How does a small protein hold on to a surface that is part greasy and part charged? Our target, a putative bacterial 3-methyladenine DNA glycosylase, offers tyrosines, isoleucines and a methionine alongside lysines, arginines and glycine-containing loops. A binder has to cover the nonpolar patches while finding partners for any polar groups it takes out of water.

Here is the target: MNLLSQDIFSLSTIDFAKRILGCSLIYENKEISLGGIITEVEAYTEEDPACHAYLGKKTKRNAPMFAKAGTIYMYMIYGMYYCLNIVTEEEGRGCAVLIRSIDPKYNIEIMQENRKLSSSKNISNGPGKLVQALSIPMSLNGQMFNESSLKILDAGGDVKEIESSSRIGIAKGKELPWRFVCRL

And here is our starting minibinder, 65 residues long: MKFLENFSKEELEKIKSVFLKHGIDKSDEEIDEALEGSSKEAKKQLKKFIKGDDEKIADFFIVLN

Every structure and binding effect we discuss is a model's prediction, and none is an experimental finding.

At the start, the binder's fourth helix lies against the target's I77, Y78 and Y81 and reaches I168. Its third helix meets Y78 and M80, while its second helix and the following loop engage L117, S118, K121 and K129. Each step makes a change to the best design so far, which we call the parent.

## Step 1: I62Y

We begin in the fourth helix with I62Y, which gives a far better predicted binder. The isoleucine rests against the target's I168 and G169, and the tyrosine keeps the same partners. Glycine leaves its backbone exposed, so a broad, flat ring may cover this loop better than a branched chain does. This design becomes the parent.

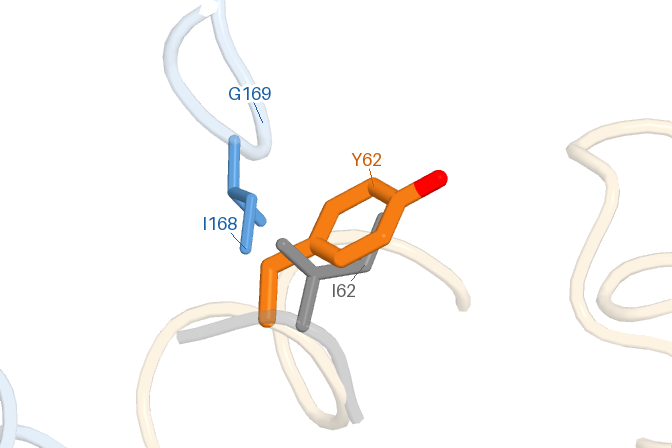
I62Y beside I168 and G169, with the old side chain in gray, the new one in orange and target residues in blue. Throughout, dashed lines are the polar contacts of just the one model drawn; the text follows the consensus of the predictions, so the two can differ.

## Step 2: V63Q

Next door, V63Q ranks far lower than the parent. Valine nestles against the target's I77 and Y81 while its backbone hydrogen-bonds to that of G128. With glutamine, the binder cannot be placed reliably. A polar amide is probably costly to bury among these side chains, and we keep valine.

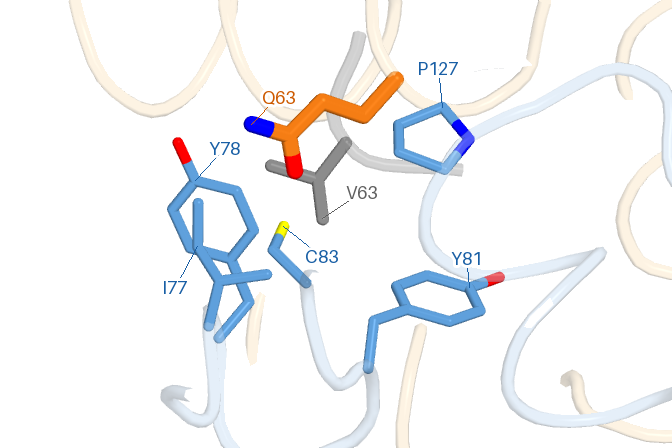
V63Q with the target's I77, Y78, Y81, C83 and P127.

## Step 3: N65H

At the binder's C-terminus, N65H is computed to be highly unfavorable. Asparagine hydrogen-bonds to the target's K129 and, through its backbone, to R100. The histidine variant has no dependable binding geometry, perhaps because a ring cannot reproduce the reach and angle of the small amide. Asparagine stays.

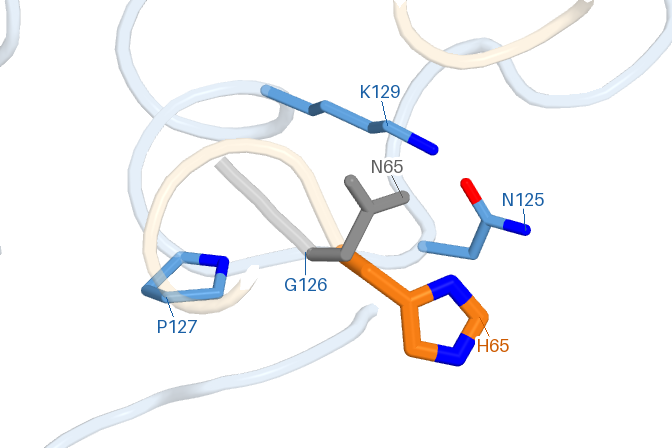
N65H near the target's N125, G126, P127 and K129.

## Step 4: A34G

With A34G, in the second helix, the design is expected to be a much weaker binder. Alanine's backbone hydrogen-bonds to the target's K129. Glycine has the same backbone groups, yet the variant's placement becomes uncertain. Its flexibility may loosen the turn of helix that presents this bond, and the change is dropped.

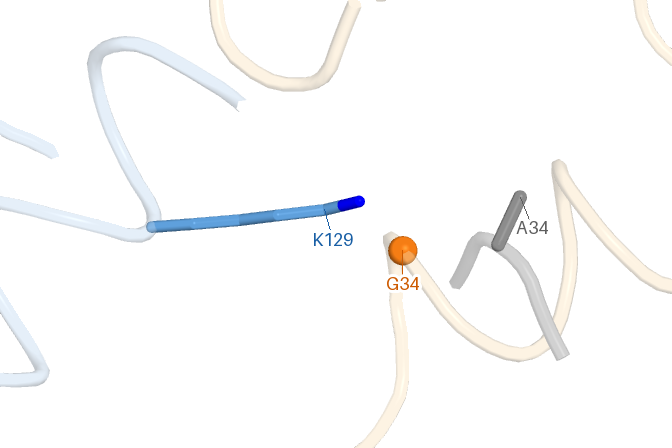
A34G next to the target's K129.

## Step 5: G37Q

Moving into the following loop, G37Q makes a far poorer predicted binder. Glycine only grazes the target's R115, K116, L117 and Q132, and with glutamine no convincing complex emerges. There may be no room for a side chain, or the loop may need a bend that glycine makes easily. The parent stands.

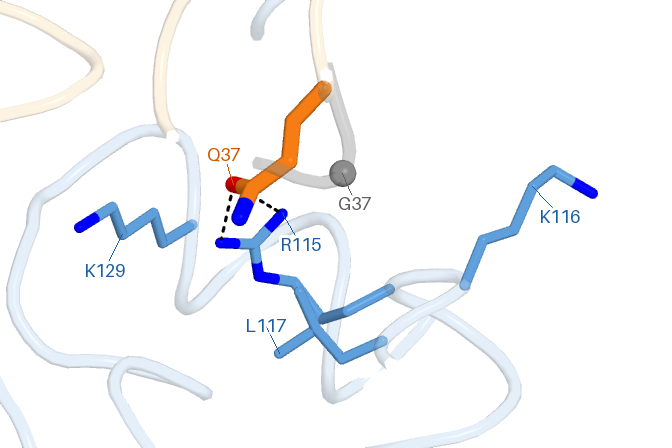
G37Q with the target's R115, K116, L117 and K129.

## Step 6: E41S

In the third helix, E41S ranks about level with the parent. Neither glutamate nor serine keeps up any contact with the target, which probably explains why losing both length and charge matters so little. We continue with glutamate.

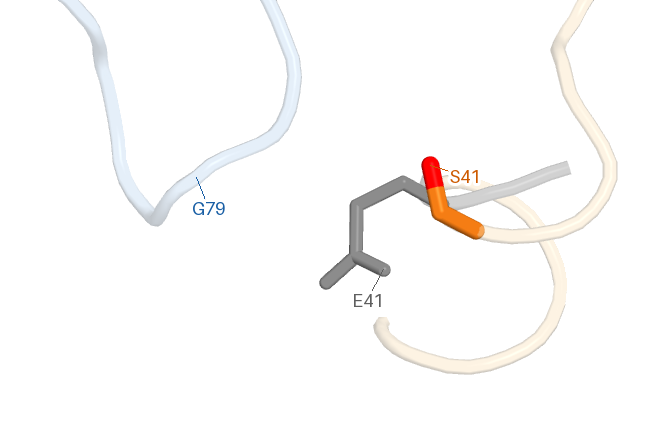
E41S shown with the target's G79.

## Step 7: G37L

Back in the loop, G37L is computed to be strongly unfavorable. Where glycine brushed the target's R115 to L117 and Q132, leucine leaves us without a trustworthy pose. A polar and a nonpolar replacement have now fared alike, which suggests that size or backbone shape is the issue. Glycine remains.

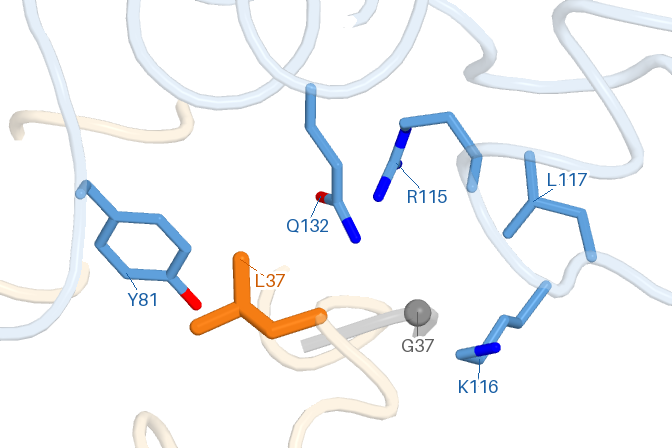
The G37L variant laid onto the parent's pose, with the target's Y81, R115, K116, L117 and Q132.

## Step 8: V63I

Now take V63I, in the fourth helix, which ranks higher than the parent. Isoleucine preserves valine's packing against the target's I77 and Y81, keeps the backbone bond to G128, and also reaches Y78. The likely benefit is a little more buried nonpolar surface from a residue with similar branching. We carry it forward alongside I62Y.

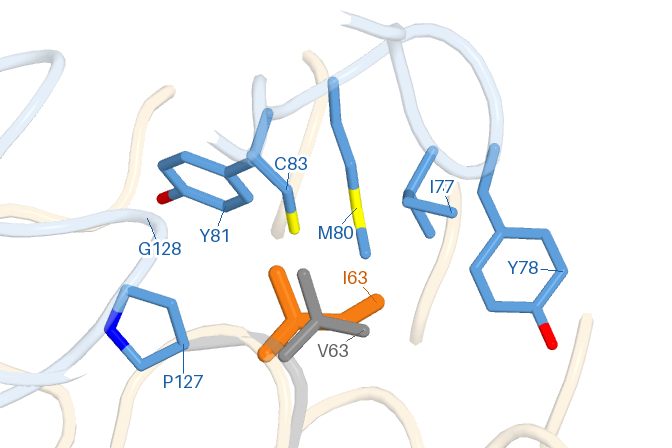
V63I among the target's I77, Y78, M80, Y81, C83, P127 and G128.

## Step 9: A42D

A42D, in the third helix, yields a poorer predicted binder. Like alanine, aspartate sits against the target's M80 and Y81, and it adds a hydrogen bond to Y81. The binder's Q45 also gains a bond to the backbone of Y78, and its F49 now meets M80.

Farther away, though, the binder's K2 loses a hydrogen bond to the target's S118, and its E33 loses a backbone bond to N122. Those losses, or the cost of crowding a charge against methionine, may outweigh the gains. We retain alanine.

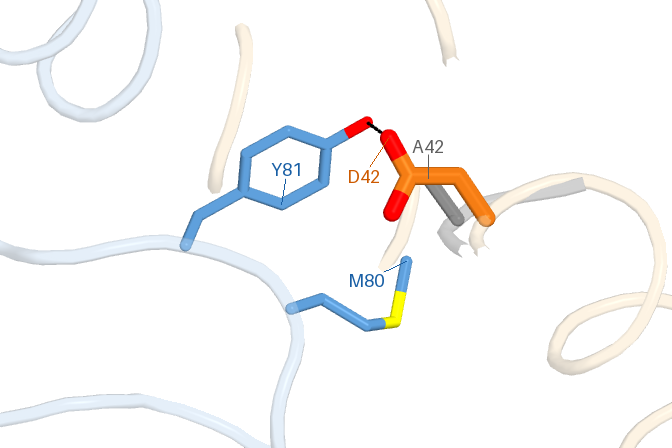
A42D beside the target's M80 and Y81.

## Step 10: A34Y

Returning to the second helix, we find that A34Y ranks far lower. Alanine's backbone bond to the target's K129 gives way to a complex too uncertain to interpret. Recall that glycine also fared badly here. Alanine, which stays, plausibly supports the helix while being small enough to let the backbone approach.

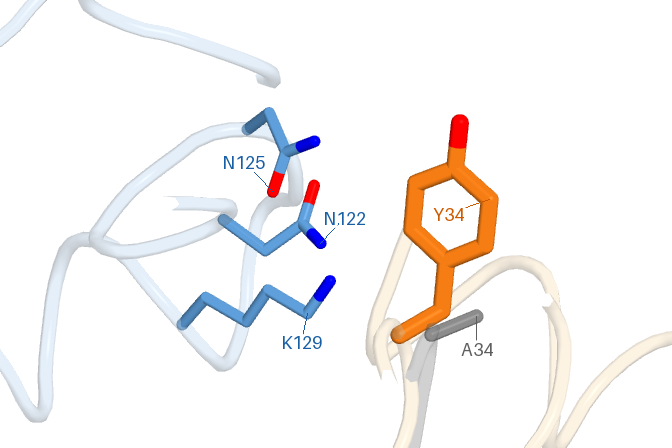
A34Y with the target's N122, N125 and K129.

## Step 11: E33I

One residue earlier, E33I is expected to give a weaker binder. Glutamate forms a salt bridge with the target's K121 and a backbone hydrogen bond to N122. Isoleucine merely skims N122, and the bond from the binder's K2 to S118 disappears too. Losing the charge pair is a likely part of the cost, so the parent keeps glutamate.

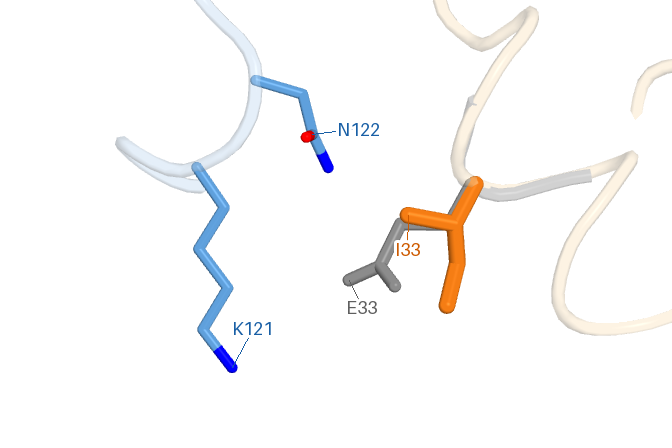
E33I near the target's K121 and N122.

## Step 12: A42L

A42L produces a much poorer predicted binder and is set aside. Leucine touches the target's M80 and Y81 just as alanine does, while the binder's K2 again loses S118. You might expect a greasy residue to suit these neighbors. But both larger residues tried here rank below alanine, so extra bulk may nudge the binder out of position.

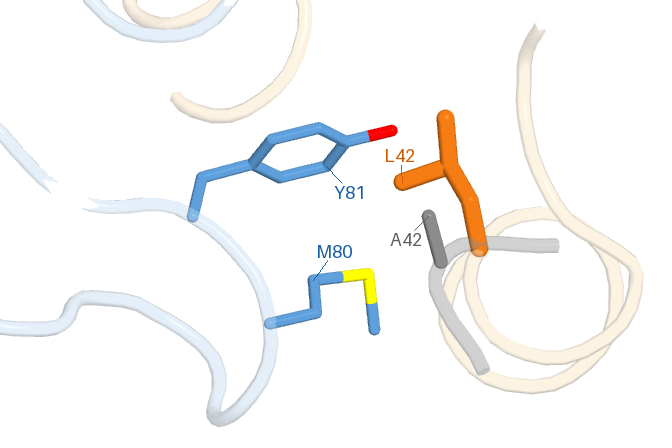
A42L against the target's M80 and Y81.

## Step 13: F49Y

Farther along the third helix, F49Y is computed to be very unfavorable. Either ring leans on the target's Y78, but with tyrosine the binder's A42 loses M80 and its K2 loses S118. Accommodating the hydroxyl may shift the binder, although the local contacts do not explain so large an effect. Phenylalanine stays.

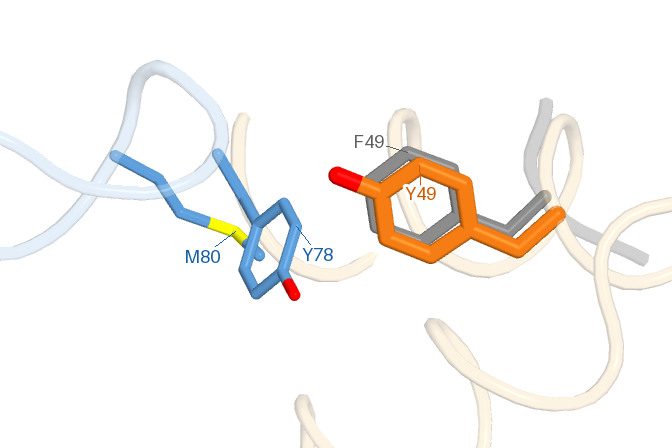
F49Y with the target's Y78 and M80.

## Step 14: Y62S

With Y62S we expect a far weaker binder. Tyrosine covers the target's I168 and G169, whereas the serine variant finds no well-defined position. Serine offers a hydroxyl without the ring, and isoleucine also ranked well below tyrosine, so broad aromatic coverage seems to be what counts. We hold on to tyrosine.

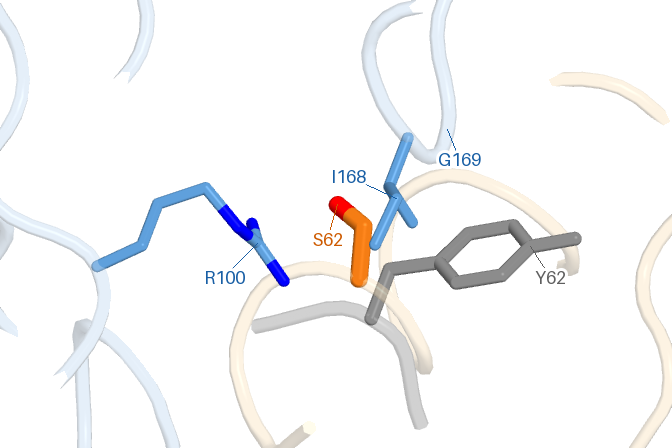
Y62S near the target's R100, I168 and G169.

## Step 15: S38Q

In the loop before the third helix, S38Q is computed to be favorable. Serine hardly reaches the target's Y81. Glutamine lies against that ring and hydrogen-bonds to both Y81 and Q132, presumably because its extra length carries a polar group across the gap.

The rest of the interface adjusts: the binder's F60 picks up Y81, its A42 leaves M80 and Y81, and its E33 gives up the backbone bond to N122. This is our new parent.

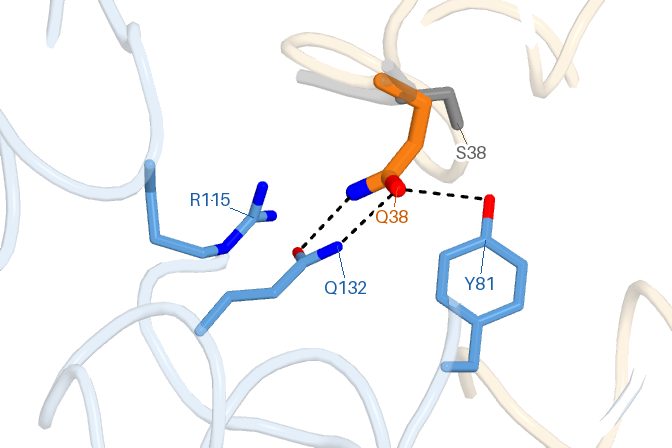
S38Q with the target's Y81, R115 and Q132.

## Step 16: F49Y

On this parent, F49Y ranks lower, though by less than before. Packing against the target's Y78 persists, and the binder's I63, which has slipped off Y78 in this parent, regains it. The contacts do not account for the drop, but both backgrounds favor phenylalanine, and we keep it.

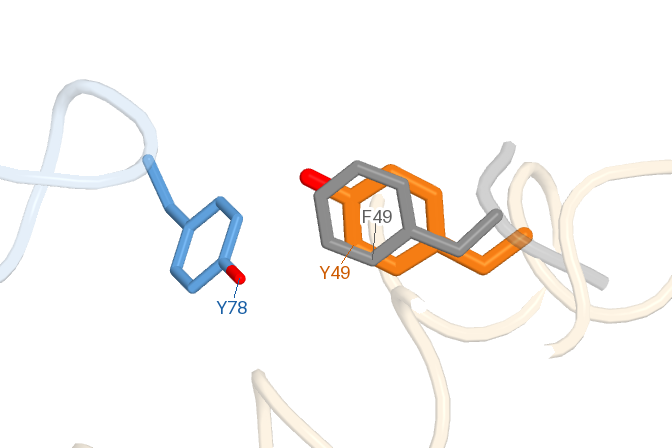
F49Y beside the target's Y78.

## Step 17: I63A

In the fourth helix, I63A gives a far poorer predicted binder and is not kept. Isoleucine here fits against the target's I77, Y81 and C83. Alanine retains Y81 and the backbone bond to G128 but loses I77 and C83. Together with valine and glutamine, this points to a nonpolar pocket that needs filling.

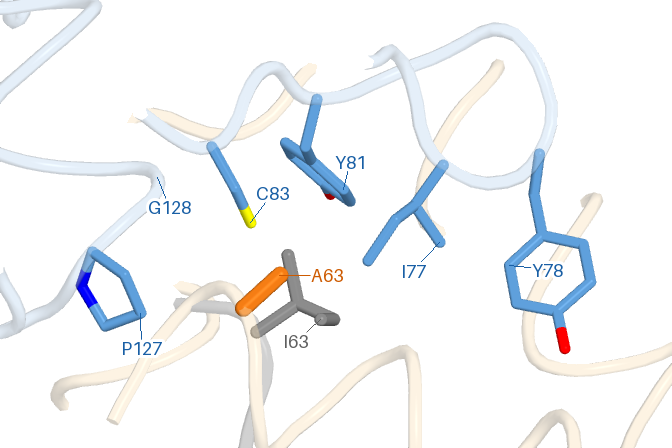
I63A among the target's I77, Y78, Y81, C83, P127 and G128.

## What this target wants

The best design is the one from step 15. It combines S38Q, I62Y and V63I, and it is a far better predicted binder than the start, with a confidently modelled interface.

Here is its sequence: MKFLENFSKEELEKIKSVFLKHGIDKSDEEIDEALEGQSKEAKKQLKKFIKGDDEKIADFFYILN

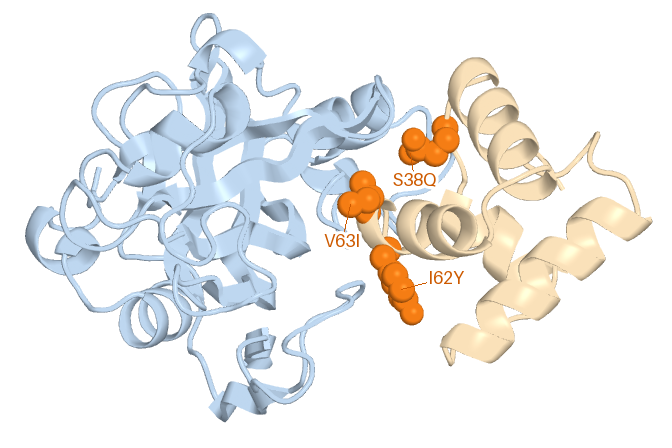
The final complex, with the target in pale blue, the binder in pale orange and the side chains from S38Q, I62Y and V63I as orange spheres.

So what do the predictions favor? At the binder's C-terminal end, they favor a broad aromatic ring at 62 over the target's I168 and G169, a branched nonpolar residue at 63, with isoleucine the best tried, and asparagine at 65 to meet R100 and K129. In the third helix, they prefer phenylalanine at 49 against Y78. The binder's E36, Q45, K56, D59, F60 and L64 also make contact, but they were never varied, so their preferences remain open.

Polar side chains are favored where they can reach a partner, as glutamine at 38 does with the target's Y81 and Q132. Glutamate is preferred to isoleucine at 33, although its salt bridge to K121 is not among the final contacts. Small residues are favored at the close approaches: alanine at 34, glycine at 37 and, at least before S38Q, alanine at 42.

The predictions argue against adding bulk at those small positions, or putting glycine at 34, a hydroxyl on the ring at 49 or histidine at 65. They also strongly disfavor shrinking 62 or 63, or making 63 polar. They favor a binder that fills the target's nonpolar patches, reaches its polar groups and stays small where room appears tight.